A nanobody against a bacterial VapC ribonuclease

A leucine on one of the target's helices lay at the middle of the site, with side chains from both CDR1 and CDR3 of the starting nanobody resting on it. Around it, hydrophobic residues were interspersed with acidic, basic and other polar ones. The target was a PIN domain ribonuclease of the bacterial VapC toxin family, and the binder was a VHH of 118 residues. All structures and binding effects described here were predicted by computation, and none is an experimental result.

Target sequence: MILVDTSVWIDHLRYRDVQLKLLLENGMVCVHPMVIGELACGNLKTRETVLDLLQSLPTVRCAENEEVLFFIEQRQLMGRGIGYIDAHLLASTLLEGSVRFWTRDKRLAAIATAFECAFSEPTH

Starting nanobody: EVQLVESGGGLVQAGGSLRLSCAASGSISSRFLQRWYRQAPGKQRELVASITAGGFIKYVDSVKGRFTISRDNAENTLYLQMNSLKPEDTAVYYCWDLGDDPDFEDYWGQGTQVTVSS

Computed backbone of the complex, before any changes:
């Protein structure tokens, strides 16, 4: 399963992402409620159908607030320029050892790679 | 263009069963999400069941254990098996399909009447 970050969803909604399409067709995509929330704060062209899709996909096991705060301290994530939502996504990914995290934010991707939980896009 | 055609509706006594089919025609590039909706007279259309491309299924509480959504990708057909039917299941049943294009265009069937008598 691949947890897809807001940055990748935005690319798909704007310019249709071939890799995300393939993962959706193969049933490999899961969602985090905070990603849905971030997308819902945006101006979505086909808002109802987009939110319907996101809410119908499998939800990753979400780390609780206390688990995320412990994760931030244990991994020394403070002051590295990532937000609290980013920490939730990383912590939730690591709770499920079979989940990979896909983001196009360069700093967040570097952190996910260091945690060995990053999804690597195929090269062409 | 996608066209959706429902069939299998009809009149049935309470406790009976019906199987609805939704045949898709035209060019279909992918199916991220498929659903059955129903609309009783004087009520708003409500979700009954949904299935994702990965096979993840959800039901409204009132039909859990009685209805089963499924699909046959080789035949481009969505099914709703309805068992233990109750008069409150009387409605027009619609199939619905969501594509993967950037606009996320959805498609609706014409509907099939299901009538459950006491």
């Amino acid at each position: 399963m691949i947890l897809v970050d807001t940055s990748v969803w935005i690319d798909h909604l704007r310019y249709r992402d071939v890799q995300l399409k393939l993962l959706l067709e193969n049933g490999m995509v899961c969602v985090h409620p905070m990603v849905i929330g971030e997308l819902a704060c945006g101006n979505l062209k086909t808002r109802e159908t987009v939110l319907d899709l996101l809410q119908s996909l499998p939800t990753v096991r979400c780390a609780e607030n206390e688990e995320v705060l412990f994760f931030i301290e244990q991994r020394q994530l403070m002051g590295r320029g990532i937000g609290y939502i980013d920490a939730h996504l990383l912590a939730s990914t690591l709770l499920e050892g079979s989940v990979r995290f896909w983001t196009r934010d360069k700093r967040l991707a570097a952190i996910a790679t260091a945690f060995e939980c990053a999804f690597s896009e195929p090269t062409h | 263009e996608v066209q959706l055609v429902e069939s299998g509706g009809g009149l049935v006594q309470a406790g009976g069963s019906l199987r609805l089919s939704c045949a898709a025609s035209g060019s279909i590039s992918s199916r991220f999400l498929q659903r059955w909706y129903r609309q009783a007279p004087g009520k708003q259309r409500e979700l009954v069941a949904s299935i994702t491309a990965g096979g993840f299924i959800k039901y409204v509480d009132s039909v859990k254990g009685r209805f089963t959504i499924s699909r046959d990708n080789a035949e481009n057909t969505l099914y709703l098996q309805m068992n233990s039917l109750k008069p409150e299941d009387t409605a027009v049943y619609y199939c619905w399909d969501l594509g993967d294009d950037p606009d996320f265009e959805d498609y609706w069937g014409q509907g099939t009447q299901v009538t459950v008598s006491s």

Residues are numbered sequentially along each chain, without an antibody numbering scheme. The central leucine was target L53, covered by binder F32, L33 and F104. Binder F104 also reached target H12, L13 and V50, while binder R35 paired with target D52, and CDR2 lay along target E25 and the stretch from Q55 to P58. Every mutation below was in the binder, and each mutant was compared with its parent, the best design up to that point.

D103Q, in CDR3, made the modelled interaction stronger. The aspartate had formed a salt bridge with target K45. Glutamine gave that up, but kept the packing on K45 and the backbone hydrogen bond to target T46, and added a hydrogen bond to the backbone of target L13. Nearby, binder D100 gained a backbone hydrogen bond to target R16. The longer, neutral side chain may have seated the loop better, and an exposed salt bridge is often worth little because water competes for both charges. This mutant became the parent.

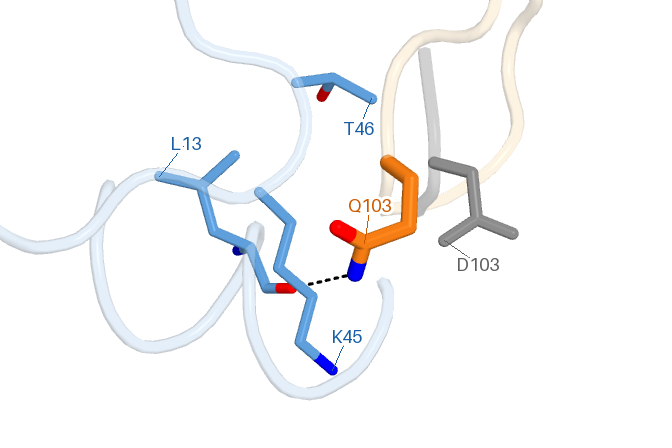
D103Q beside target L13, K45 and T46, with the old side chain in gray, the new one in orange and target residues in blue. Each close-up shows one of several predicted models, with close polar atoms joined by dashes; the text follows the consensus of the predictions, so the two can differ.

With L33Y+W96F+F104L, the modelled interaction became much weaker, and no reliable binding pose emerged. In the parent, binder L33 in CDR1 had packed on target D52, L53 and S56, while in CDR3 F104 had filled the largely hydrophobic patch of target H12, L13, V50 and L53. Binder W96 had only grazed target T49. Tyrosine may have been too bulky at 33, or leucine too small at 104, but the effects could not be separated. The parent was kept.

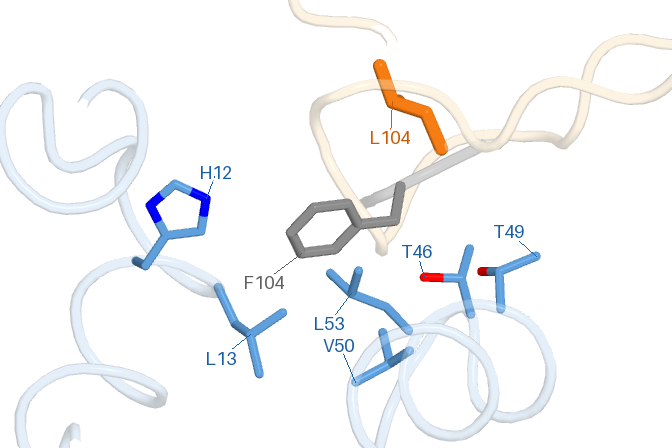
F104L, laid onto the parent's pose, with target H12, L13, T49, V50 and L53.

L33N+L98V+D106Y weakened the modelled interaction sharply and left the pose uncertain. Binder L33 and the CDR3 residue L98 had both leaned on target L53, and binder L98 and D106 had both touched target T49. Asparagine placed a polar amide where there had been hydrocarbon, valine shortened the reach of position 98, and tyrosine added bulk at 106. Poorer cover of the central leucine was one plausible cause. None of these mutations was retained.

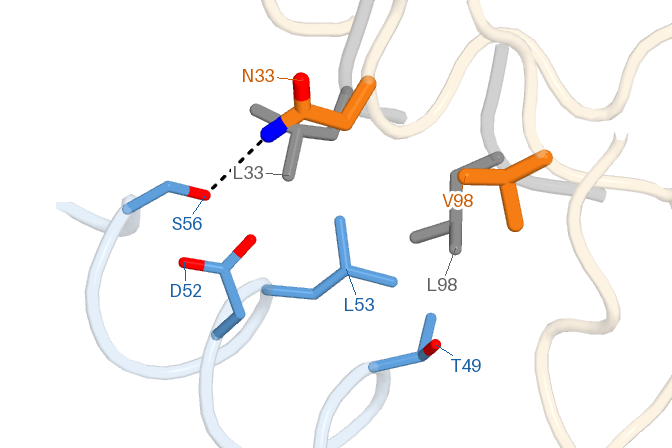
L33N and L98V with target T49, D52, L53 and S56.

G54Y, in CDR2, produced a much weaker modelled interaction, with no dependable pose. The glycine had made only glancing contact with target G27, so there was little direct interaction to lose. More likely, the gap had no room for an aromatic ring, or the CDR2 turn needed backbone angles that glycine adopts most easily. Position 54 stayed glycine.

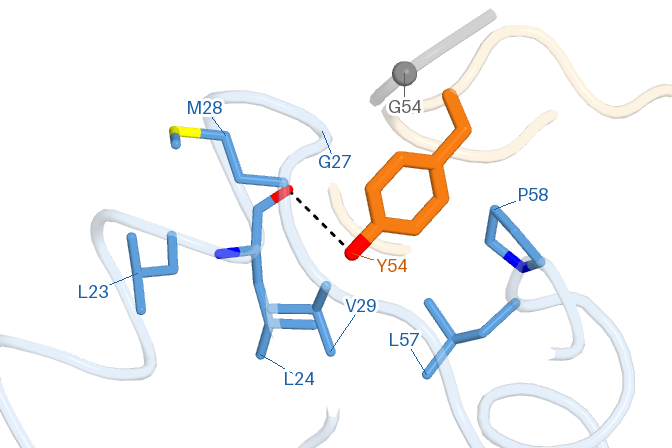
G54Y with target L24, G27, V29, L57 and P58.

The modelled interaction was weaker for F56Y+L98P+F104Y, which could not be placed on the target with confidence. Binder F56, in CDR2, had no consistent target contact in this parent, whereas binder L98 and F104 both packed on target L53. Proline removed the leucine's reach and constrained the CDR3 backbone, and tyrosine at 104 brought a hydroxyl to a mostly nonpolar patch. Either could have been costly, and the combination was dropped.

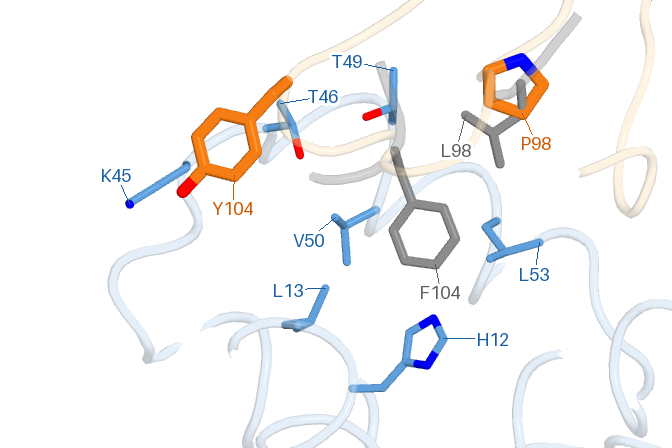
F104Y and L98P, laid onto the parent's pose, with target H12, L13, T49, V50 and L53.

F56Y+D100N+F104N led to a large weakening of the modelled interaction and gave no trustworthy pose. Binder D100, in CDR3, had made salt bridges with target R16 and K21, which neutral asparagine could not reproduce. At 104, a small polar side chain replaced the ring that had covered target L13, V50 and L53. Losing that hydrophobic contact seemed a likely contributor, though it was not tested alone. The parent stood.

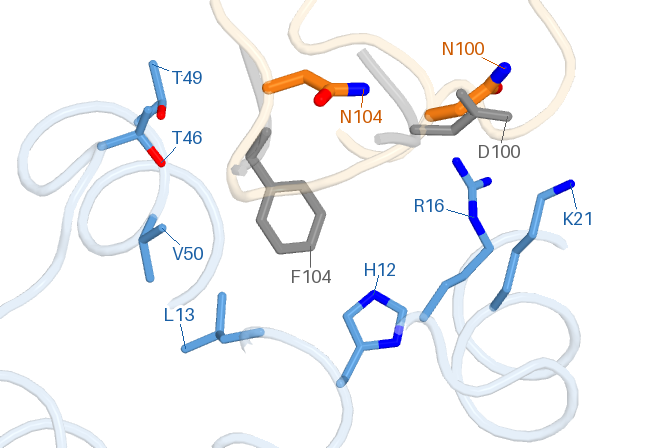
F104N and D100N, laid onto the parent's pose, with target H12, L13, R16, K21 and V50.

For F32R+F56L+F104W, the modelled interaction was far weaker and the pose was unresolved. Binder F32, in CDR1, had packed on target K21, L24 and E25. Arginine could in principle pair with E25, but it also brought positive charge toward K21 and a very polar group toward L24. Meanwhile position 56 lost its ring and position 104 gained a larger one. This mutant alone could not show which mutation was responsible, and it was set aside.

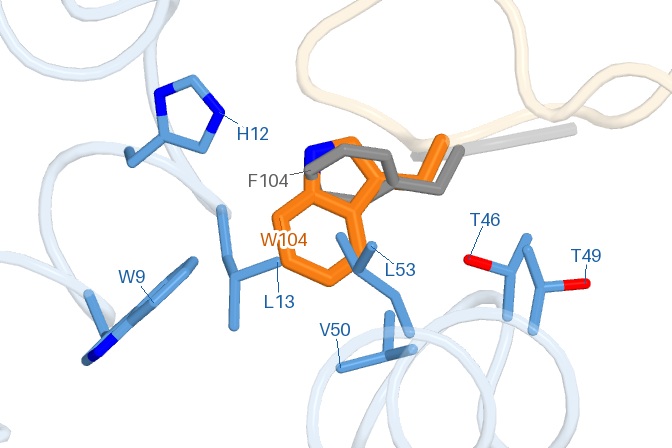
F104W with target W9, H12, L13, V50 and L53.

S30P+F32L+D100S made the modelled interaction much stronger. In CDR1, binder S30 had hardly reached target E25, whereas proline packed against it. Leucine at 32 kept target L24 and E25, left K21 and picked up the central L53. Serine at 100 gave up the aspartate's salt bridges to target R16 and K21, and instead packed on and hydrogen bonded to E25. All three new residues thus met that glutamate, and removing a negative charge from its neighborhood may have helped.

The rest of the interface shifted as well. Binder R35 gained a hydrogen bond to the backbone of target D52, and binder T52 and F56 came to rest on target L57. In CDR3, L98 left target L53, P102 eased off target R16, and Q103 lost its bond to the backbone of target L13. No single mutation could be credited from this comparison, and all three passed into the new parent.

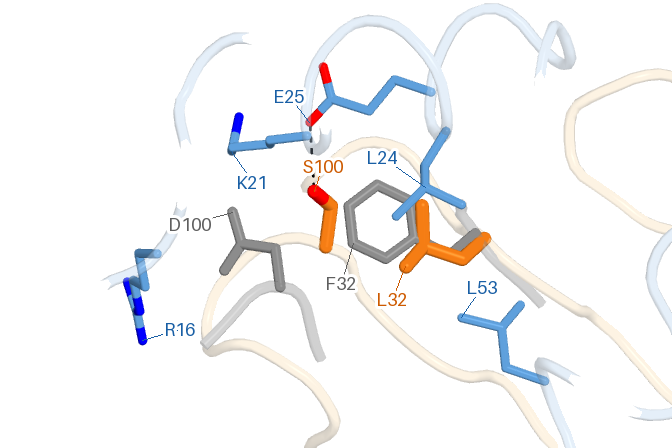
F32L and D100S with target R16, K21, L24, E25 and L53.

L33I weakened the modelled interaction. Isoleucine still packed on target L53 and S56, but lost the leucine's contact with target D52. Binder R35 also lost its packing on D52 and its hydrogen bond to that residue's backbone, and binder T52 came off target L57. Because the two side chains are isomers, shape was the likely issue: isoleucine branches closer to the backbone and may have fitted less well against the target helix. Leucine was kept.

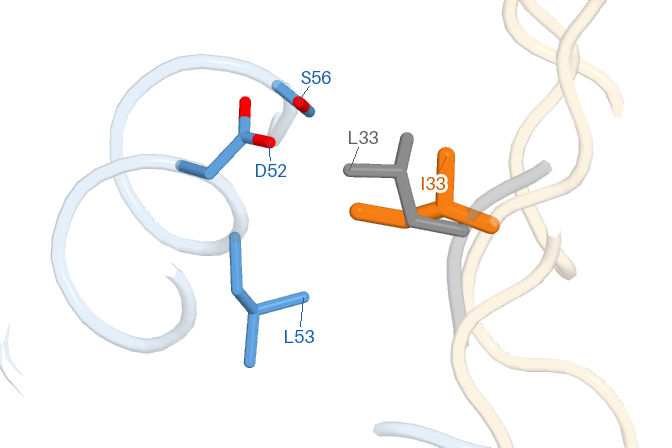
L33I with target D52, L53 and S56.

Under R35D+F56I+Q103W, the modelled interaction grew far weaker, and no convincing pose was found. Binder R35, in CDR1, had held target D52 through a salt bridge and had hydrogen bonded to target S56, so aspartate there would have set one negative charge against another. Binder F56 had packed on target L57 and P58, and binder Q103 had by now settled on target H12 and R16, bonding to the H12 backbone. The charge reversal was the most obvious suspect, although the other two mutations also altered working contacts. The parent was unchanged.

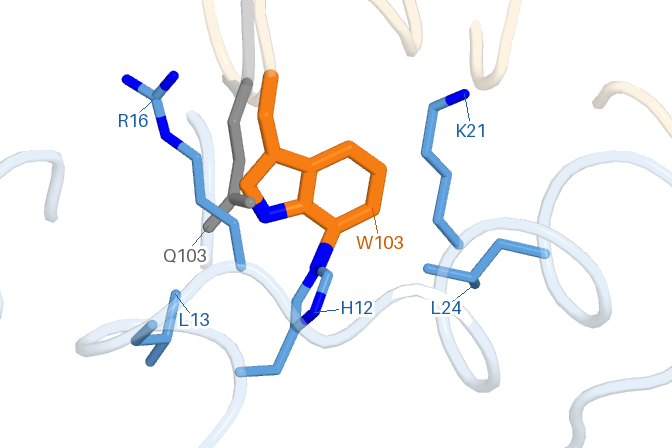
Q103W with target H12, L13, R16, K21 and L24.

D106T, in CDR3, left the modelled interaction about the same. The aspartate had packed on target T49, which threonine only brushed, and binder F104 lost its backbone hydrogen bond to T49. Neither these contacts nor the negative charge appeared decisive at this edge of the interface. With nothing gained, aspartate remained.

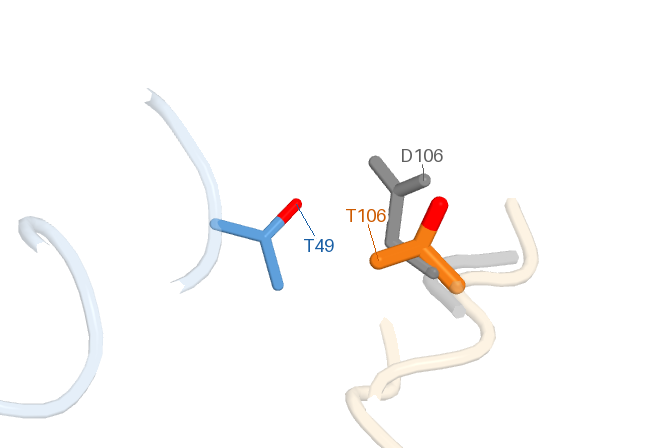
D106T beside target T49.

P30S, which restored the starting residue, made the modelled interaction much weaker. The packing on target E25 dwindled to a faint touch, and over in CDR3, binder Q103 lost its contacts with target H12 and R16. This reversal isolated the proline and showed that it mattered greatly in this parent, without settling what L32 and S100 contributed. Its ring may have both supplied contact surface and held CDR1 in a shape that positioned the whole binder. Proline stayed.

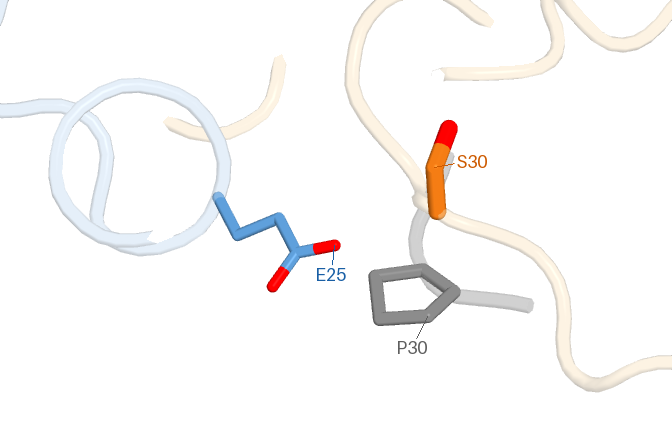
P30S beside target E25.

A weaker modelled interaction followed P102V, in CDR3. Valine actually packed on target R16, which the proline had scarcely reached, but neighboring binder Q103 lost its packing on target H12 and R16 and its hydrogen bond to the H12 backbone. The proline probably served by shaping the loop, so the extra local contact did not pay for its removal. The mutation was not carried forward.

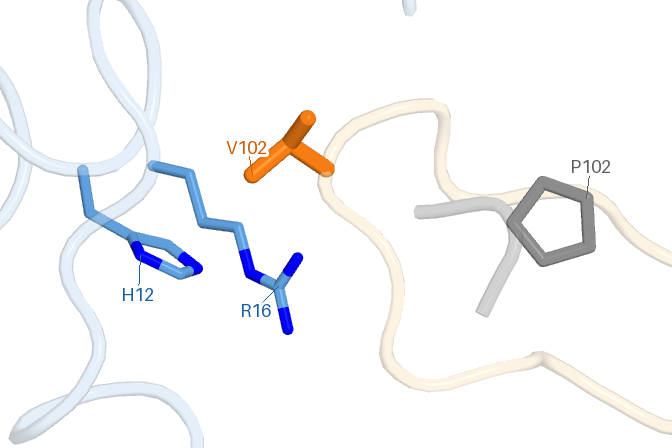
P102V with target H12 and R16, the parent laid onto the mutant's pose.

F104W on its own strengthened the modelled interaction. Tryptophan packed on the same target residues as phenylalanine, H12, L13, T46, V50 and L53, and kept the backbone hydrogen bond to target T49. Binder L98 lost contact with T49, and binder Q103 let go of H12. The contacts alone did not explain the gain, but the larger indole may have filled the patch more completely. The earlier loss with F32R+F56L+F104W therefore probably arose from the companion mutations or the different parent. This mutant became the parent.

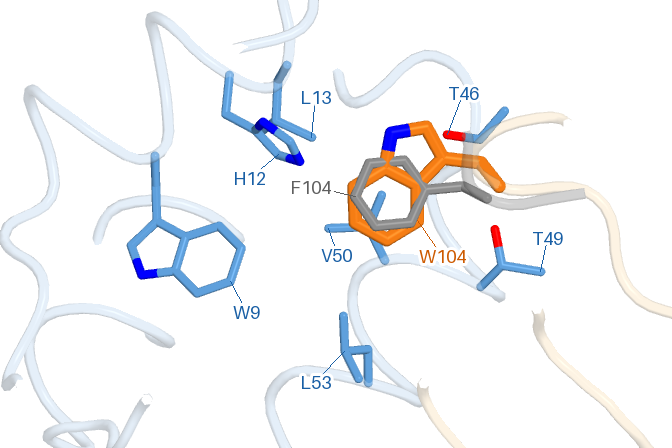
F104W with target W9, H12, L13, T46, V50 and L53.

L33I, applied to the tryptophan-bearing parent, again gave a weaker modelled interaction. As before, isoleucine held target L53 and S56 but missed D52, and binder T52 lost target L57. This time binder W104 and D106 also lost their contacts with target T49. The same result in two parents supported a preference for leucine's shape, and leucine was retained.

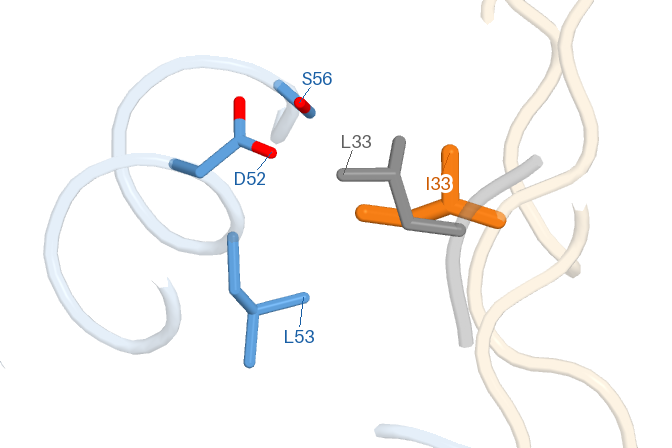
L33I with target D52, L53 and S56.

A53L+F56Y+S100R left the modelled interaction far weaker, without a credible pose. Binder A53, in CDR2, and binder S100 had both been small residues fitted against target E25, while binder F56 lay on target L57 and P58. Leucine and arginine may have crowded the glutamate, and arginine also brought positive charge near target R16 and K21. A contribution from the tyrosine could not be excluded. The parent was kept.

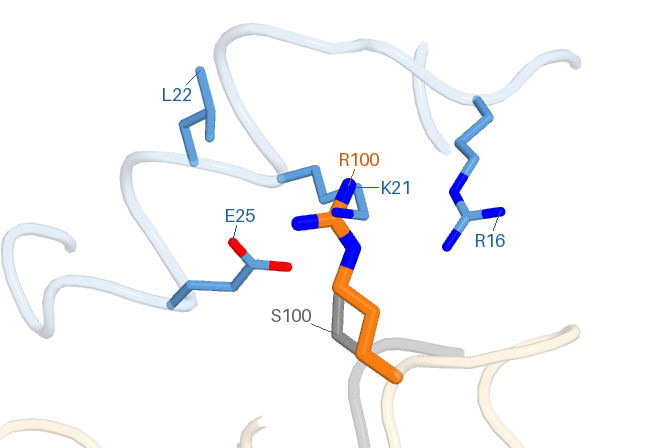
S100R, laid onto the parent's pose, with target R16, K21, L22 and E25.

The best design overall carried S30P+F32L+D100S+D103Q+F104W. Its modelled interaction was much stronger than that of the starting nanobody, and its interface was predicted with confidence.

Final nanobody: EVQLVESGGGLVQAGGSLRLSCAASGSISPRLLQRWYRQAPGKQRELVASITAGGFIKYVDSVKGRFTISRDNAENTLYLQMNSLKPEDTAVYYCWDLGSDPQWEDYWGQGTQVTVSS

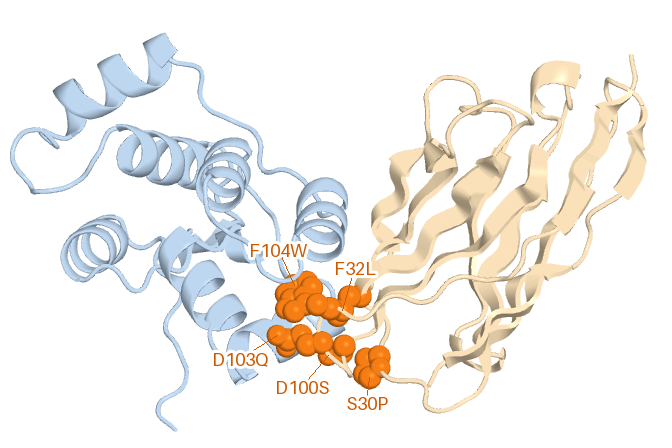
The final complex, with the target in pale blue, the binder in pale orange and the side chains that differ from the start as orange spheres.

The predictions favored hydrophobic cover of target L53 and its neighbors: a large aromatic at binder 104, with tryptophan ahead of phenylalanine, and leucine rather than isoleucine at 33. They also favored proline at 30, against target E25, and proline at 102, with glutamine ahead of aspartate at 103. Leucine at 32 and serine at 100 belonged to the best arrangement around E25, though neither was tested alone. The final model also relied on binder R35 pairing with target D52, binder F56 lying on target L57 and P58, and binder D101 bridging target R16 and K21, albeit close to the like charge of E25. Position 106 tolerated threonine.

The clearest things to avoid, by these predictions, were a bulky replacement for binder G54, isoleucine at 33 and the loss of either proline. Small or polar residues at 104, an acid at 35, arginine at 32 and large side chains at 53 or 100 appeared only in combinations with weaker modelled interactions, so they remained suspects rather than established causes.